# A nanobody against Treponema CcmA, mutant by mutant

The target, CcmA, a Treponema protein involved in cell shape: MAFKIDDISINTIIGGGSAIQGNIKVNGFVRVDGDIDGNLDTDGNIIIGENARIRGNVNAKAIIVGGIILGDVFANESVKLLSKAAVVGDIVTHKVQIDDNALFHGNCIAVKDDEEYTRLSSEFLQSKAIKQKAAL

The starting nanobody: QVQLQESGGGLVQAGGSLRLSCAASGSNTSDLSMGWYRQAPGKEREQVAGIITEGFTGYADSVKGRFTISRDNDTVYLQMNSLKPEDTAVYYCAARDILLPYYSDTDPYWGQGTQVTVSS

The site was a sheet of strands bordered by loops. The binder's CDR2 covered a hydrophobic patch around target Ile47 and Ile64, near Lys95. CDR3 ran past target Arg31, Asp33 and Glu50, CDR1 met target Ser83 and Asp99, and the framework touched target Phe3. Numbering is sequential along each chain, without an antibody scheme.

All structures and binding changes here came from a model's predictions, and none was measured.

## 1. Positions 98 and 99

Changing isoleucine 98 to glutamate and leucine 99 to tyrosine, both in CDR3, gave a poorer predicted binder. Ile98 had bonded through its backbone to target Arg31, Leu99 to the backbone of target Glu50, and both had touched target Leu82. The pose shifted, moving Glu98 to target Ile10 and Tyr99 to Ile13, Arg31 and Asp33. Charge or bulk may have unseated the loop.

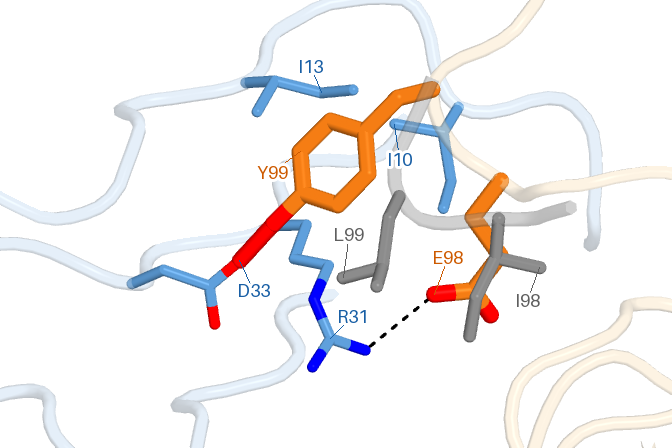
Leucine 99 to tyrosine and isoleucine 98 to glutamate near target Ile10, Ile13, Arg31 and Asp33, with the old binder overlaid on the new pose (old side chains gray, new orange, target blue). Here and below, any dashes link polar atoms that lie close in one sampled model; the text counts only contacts that most of the models share.

## 2. Position 55

Glycine 55 to glutamate, in CDR2, made a better predicted binder. The backbone hydrogen bond to target Asn45 survived, while the new side chain lay against target Ala62, hydrogen-bonded to Ser78 and formed a salt bridge with Lys95. A carboxylate apparently suited these polar partners. This mutant became the parent sequence.

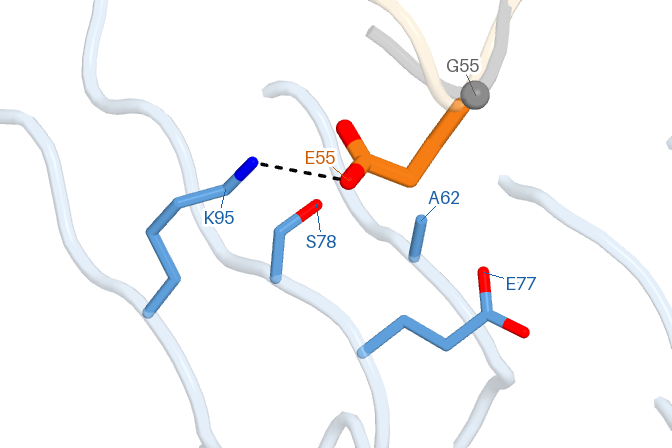
Glycine 55 to glutamate beside target Ala62, Ser78 and Lys95.

## 3. Positions 31 and 55

The mutant with aspartate 31 to glycine in CDR1 and glutamate 55 to tyrosine was a poorer predicted binder. Gly31 gave up the hydrogen bonds to target Ser83. Tyr55 still rested on target Ala62, but lost the Ser78 bond and Lys95 salt bridge. Either loss could have mattered.

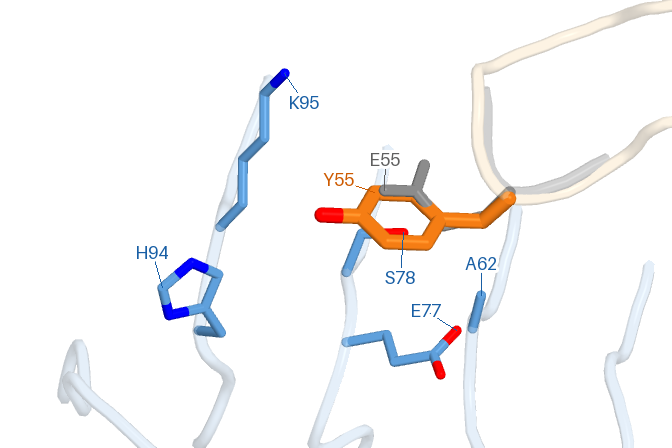
Glutamate 55 to tyrosine among target Ala62, Glu77, Ser78 and Lys95.

## 4. Positions 57 and 99

Threonine 57 to valine in CDR2, with leucine 99 to methionine, left a comparable predicted binder, so the parent sequence stayed. Neither residue at 57 held a lasting contact. Met99, flexible and nonpolar, reproduced leucine's contacts with target Glu50, Gly66, Leu82 and Lys84.

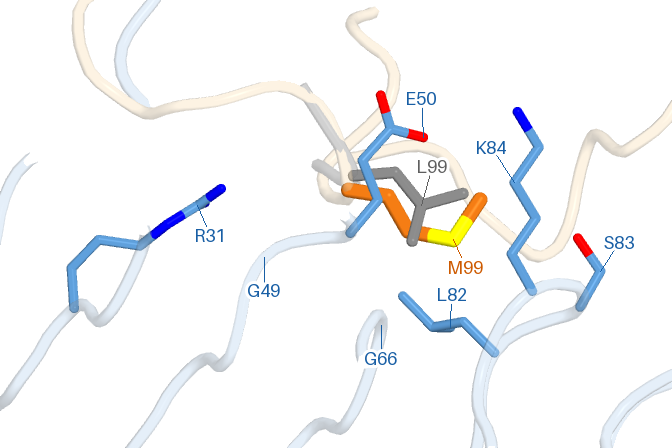
Leucine 99 to methionine against target Glu50, Gly66, Leu82 and Lys84.

## 5. Positions 95 and 102

A far poorer predicted binder came from alanine 95 to proline and tyrosine 102 to arginine, both in CDR3. Tyr102 had lain against target Ile10, Ile13 and Arg31, whereas Ala95 had no regular partner. The mutant could not be placed reliably. Arginine might have been repelled by target Arg31, or proline might have distorted the loop's base.

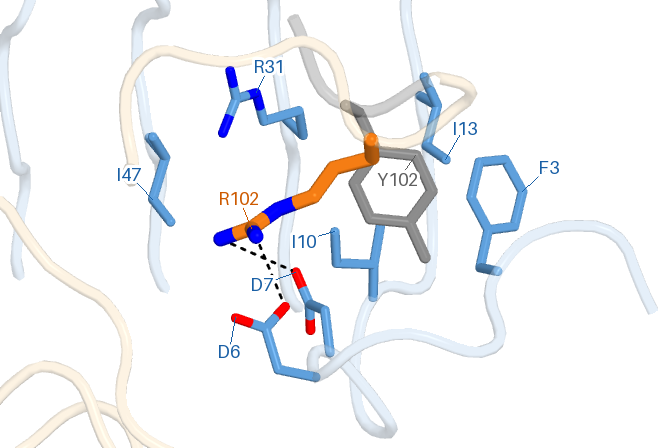
Tyrosine 102 to arginine, with target Ile10, Ile13 and Arg31.

## 6. Positions 57 and 101

Pairing threonine 57 to valine with proline 101 to aspartate in CDR3 produced a better predicted binder. Proline had only grazed the target. Asp101 hydrogen-bonded to target Asn51 and sat against target Asp33 despite their like charges. Val57 again lacked a stable contact, making aspartate the likelier contributor. Both mutations entered the parent sequence.

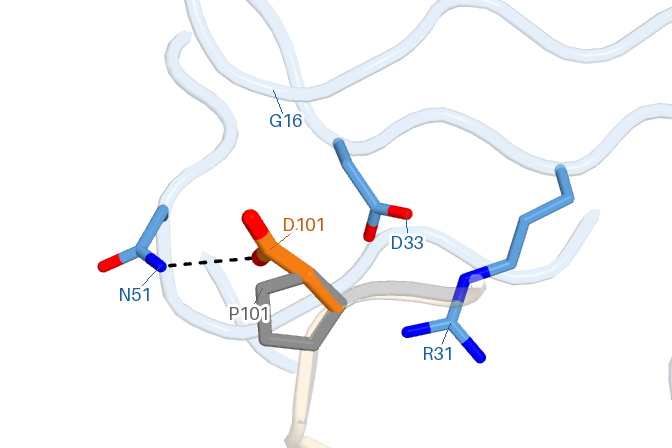
Proline 101 to aspartate beside target Asp33 and Asn51.

## 7. Positions 30 and 31

With serine 30 to glutamate and aspartate 31 to threonine in CDR1, the nanobody was a poorer predicted binder. Position 30 lost its hydrogen bonds to target Lys80 and Asp99, and Thr31 traded the bonds to target Ser83 for contact with Leu82. An extra negative charge near target Asp99 may also have hurt.

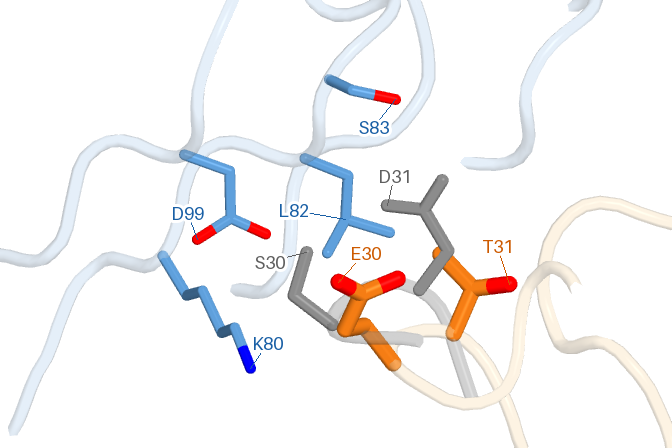
Serine 30 to glutamate and aspartate 31 to threonine near target Lys80, Ser83 and Asp99.

## 8. Positions 98 and 100

Isoleucine 98 to valine and leucine 100 to lysine, in CDR3, yielded a better predicted binder. Val98 preserved the contacts with target Arg31 and Leu82. Leu100 had offered only a backbone bond to target Arg31, and Lys100 added a salt bridge to target Glu50, plausibly outweighing repulsion from nearby Lys84. Both were carried forward.

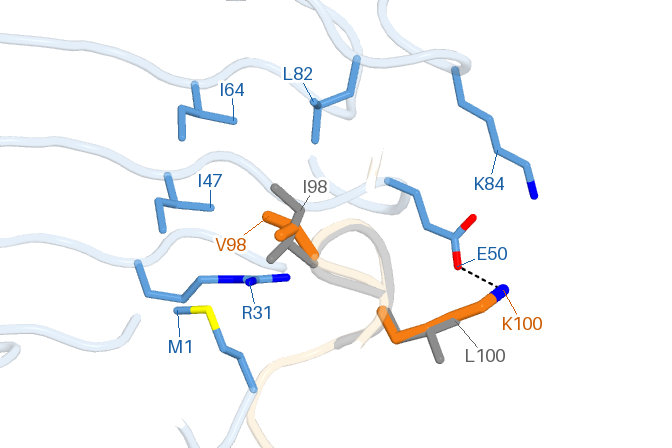
Isoleucine 98 to valine and leucine 100 to lysine with target Arg31, Glu50, Leu82 and Lys84.

## 9. Positions 98 and 100

Valine 98 to phenylalanine with lysine 100 to threonine was a far poorer predicted binder. The ring reached target Ile47 and Ile64, but the Glu50 salt bridge vanished and binder Asp101 lost target Asp33 and Asn51. Extra hydrophobic contact did not compensate, and the ring may have crowded the loop.

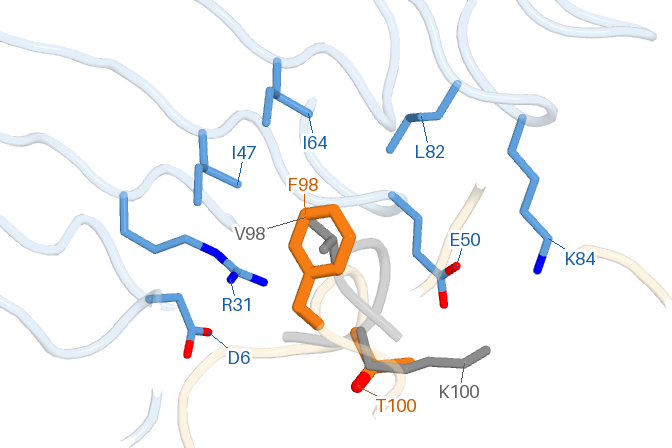
Valine 98 to phenylalanine and lysine 100 to threonine near target Ile47, Glu50 and Ile64.

## 10. Positions 55 and 57

Reverting glutamate 55 to glycine and valine 57 to threonine gave a poorer predicted binder. Val57 had merely brushed target Ile5. Gly55 lost the bonds to target Ser78 and Lys95, the likelier cause given mutant 2.

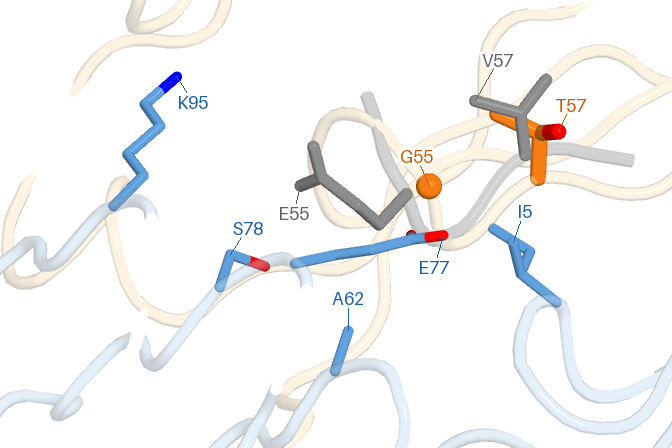
Glutamate 55 to glycine and valine 57 to threonine with target Ile5, Ser78 and Lys95.

## 11. Positions 31 and 96

Aspartate 31 to arginine, together with arginine 96 to alanine in CDR3, resulted in a poorer predicted binder. Arg31 of the binder formed a salt bridge with target Glu50 but abandoned Ser83, while position 96 moved from skimming target Ala2 to touching Phe3. The new charge pair apparently could not replace the lost hydrogen bonds.

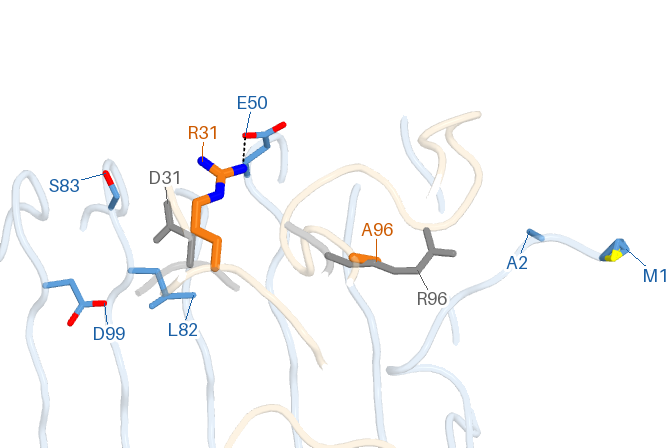
Aspartate 31 to arginine and arginine 96 to alanine with target Ala2, Glu50 and Ser83.

## 12. Positions 31 and 58

Combining aspartate 31 to leucine with glycine 58 to leucine in CDR2 made a far poorer predicted binder. Leu31 touched target Leu82 but could not hydrogen-bond to Ser83, and binder Glu55 lost its bond to target Ser78. Position 58 hardly met the target before or after, so the contacts did not fully explain the size of the drop.

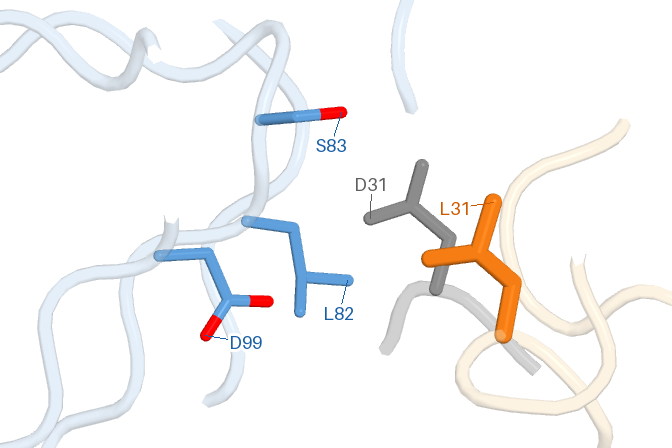
Aspartate 31 to leucine near target Leu82, Ser83 and Asp99.

## 13. Positions 30 and 33

The CDR1 mutant with serine 30 to glycine and serine 33 to asparagine was an equivalent predicted binder and was not kept. Gly30 retained the backbone bond to target Lys80 but lost the bond to Asp99, while Asn33 settled against target Phe3. These changes were either minor or offsetting.

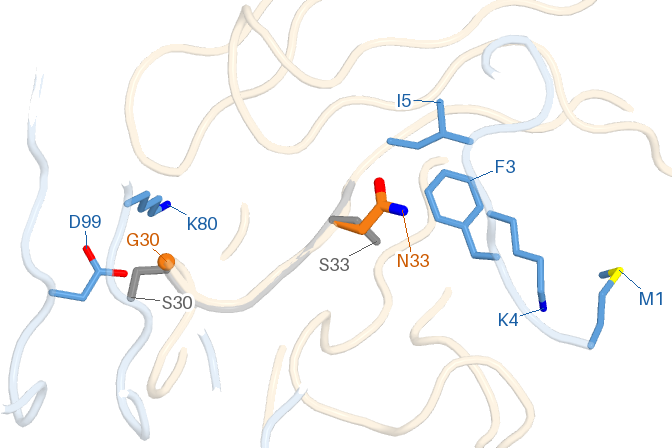
Serine 30 to glycine and serine 33 to asparagine with target Phe3, Lys80 and Asp99.

## 14. Positions 52 and 99

Isoleucine 52 to glutamine in CDR2, plus leucine 99 to arginine, left a far poorer predicted binder. No trustworthy pose emerged. Ile52 had covered target Ile64 and Leu99 had lain by target Leu82 and Lys84, so polar replacements probably suited one or both places badly.

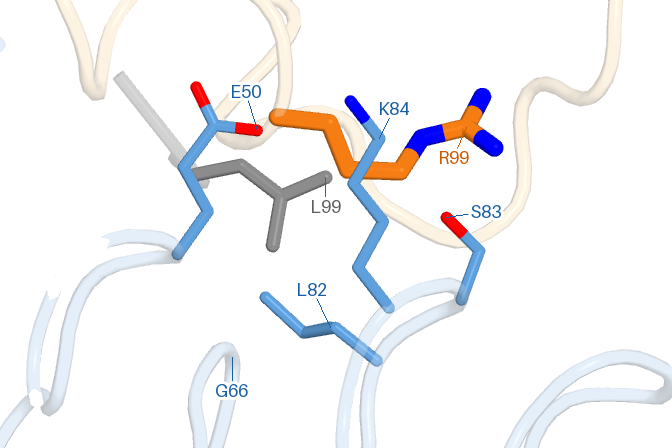
Leucine 99 to arginine, overlaid on the earlier pose, by target Glu50, Leu82 and Lys84.

## 15. Position 30

Serine 30 to threonine gave neither a better nor a poorer predicted binder, and serine stayed. Threonine, which also carries a hydroxyl, maintained the bonds to target Lys80 and Asp99.

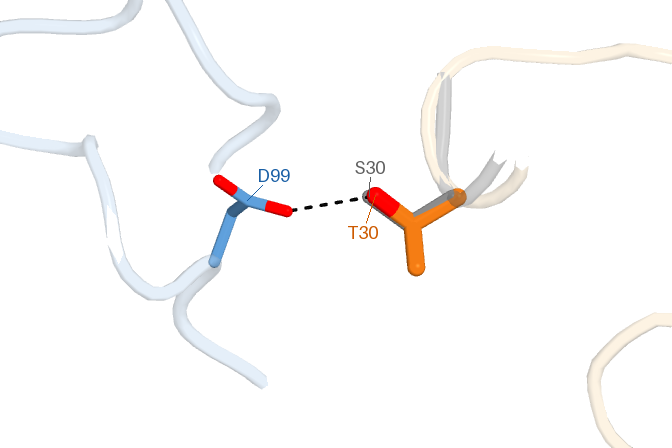
Serine 30 to threonine beside target Asp99.

## 16. Positions 58 and 96

With glycine 58 to glutamine and arginine 96 to histidine, the mutant was a similar predicted binder, and neither mutation was adopted. Both positions had been marginal. Gln58 now met target Phe3, Ile5 and Ile8, and His96 met target Lys4, to no evident benefit.

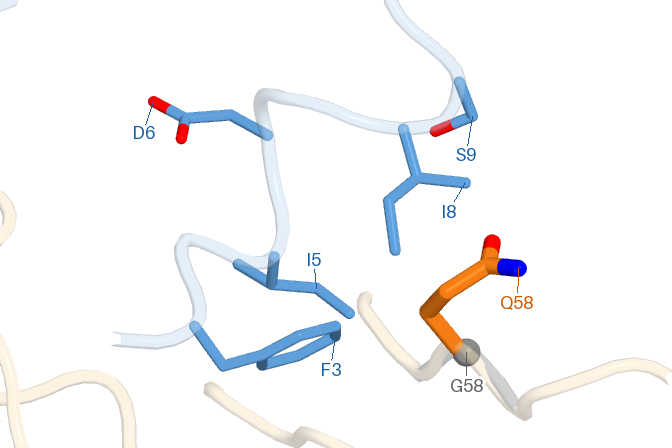
Glycine 58 to glutamine near target Phe3, Ile5 and Ile8.

## 17. Positions 59 and 96

Tyrosine 59 to asparagine in CDR2 and arginine 96 to tyrosine made a predicted binder on a par with the parent sequence, which was retained. Position 59 gained only a faint touch on target Ile8. Tyr96 lay against target Phe3 and Lys4 and hydrogen-bonded to the Phe3 backbone. That terminal segment may be too mobile to reward extra contact.

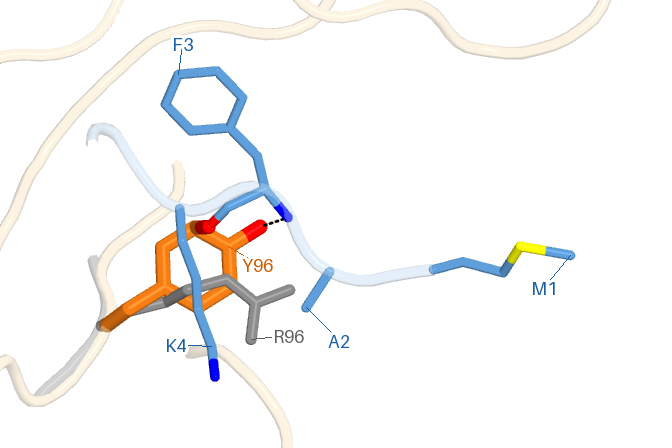
Arginine 96 to tyrosine beside target Phe3 and Lys4.

## 18. Positions 34 and 101

Methionine 34 to tyrosine in CDR1, with aspartate 101 to glutamate, produced a far poorer predicted binder. Glu101 still reached target Asp33 and Asn51, and position 34 lost only a glancing contact with target Phe3. The contacts did not explain this, although position 34 usually faces the nanobody's core, where tyrosine might fit badly.

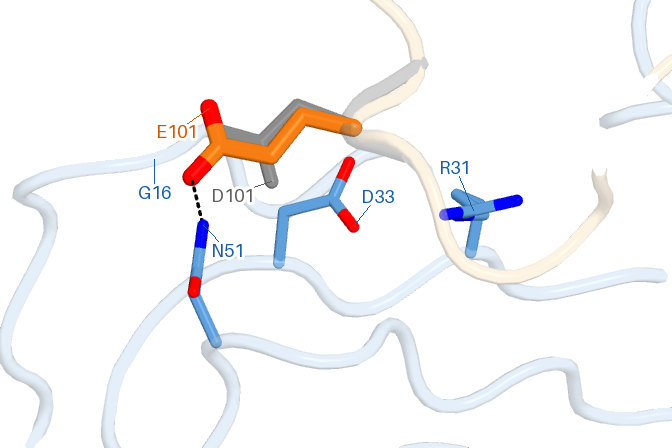
Aspartate 101 to glutamate beside target Asp33 and Asn51.

## The resulting design

The best design was mutant 8: QVQLQESGGGLVQAGGSLRLSCAASGSNTSDLSMGWYRQAPGKEREQVAGIITEEFVGYADSVKGRFTISRDNDTVYLQMNSLKPEDTAVYYCAARDVLKDYYSDTDPYWGQGTQVTVSS

It carried Glu55, Val57, Val98, Lys100 and Asp101, and was a far better predicted binder than the starting nanobody, with a confidently modelled interface.

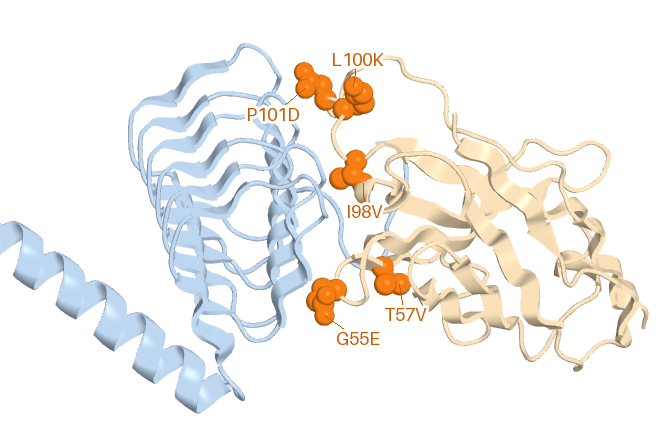
The whole final complex, with the target pale blue, the binder pale orange and side chains differing from the start as orange spheres.

## What this target wants

The predictions favored hydrophobic contacts surrounded by well-matched polar ones. Binder Ile52 and the never-mutated Phe56 covered the patch around target Ile64, while Tyr102 and Tyr103 met target Ile13. Position 98 did best with a compact aliphatic residue, and 99 with leucine or methionine.

Around these, the predictions favored glutamate at 55 for target Ser78 and Lys95, the only gain isolated by a single mutation. Paired mutations supported lysine at 100 for target Glu50, aspartate at 101 for target Asn51, and aspartate at 31 for target Ser83. Small residues suited position 30.

The predictions argued against replacing Asp31, putting aromatic or charged residues at 98 or 99, and giving up Ile52 or Tyr102. Pro95, Tyr34 and Leu58 were also suspect, although all these warnings came from double mutants. Added contact with the target's N-terminal segment brought no predicted gain.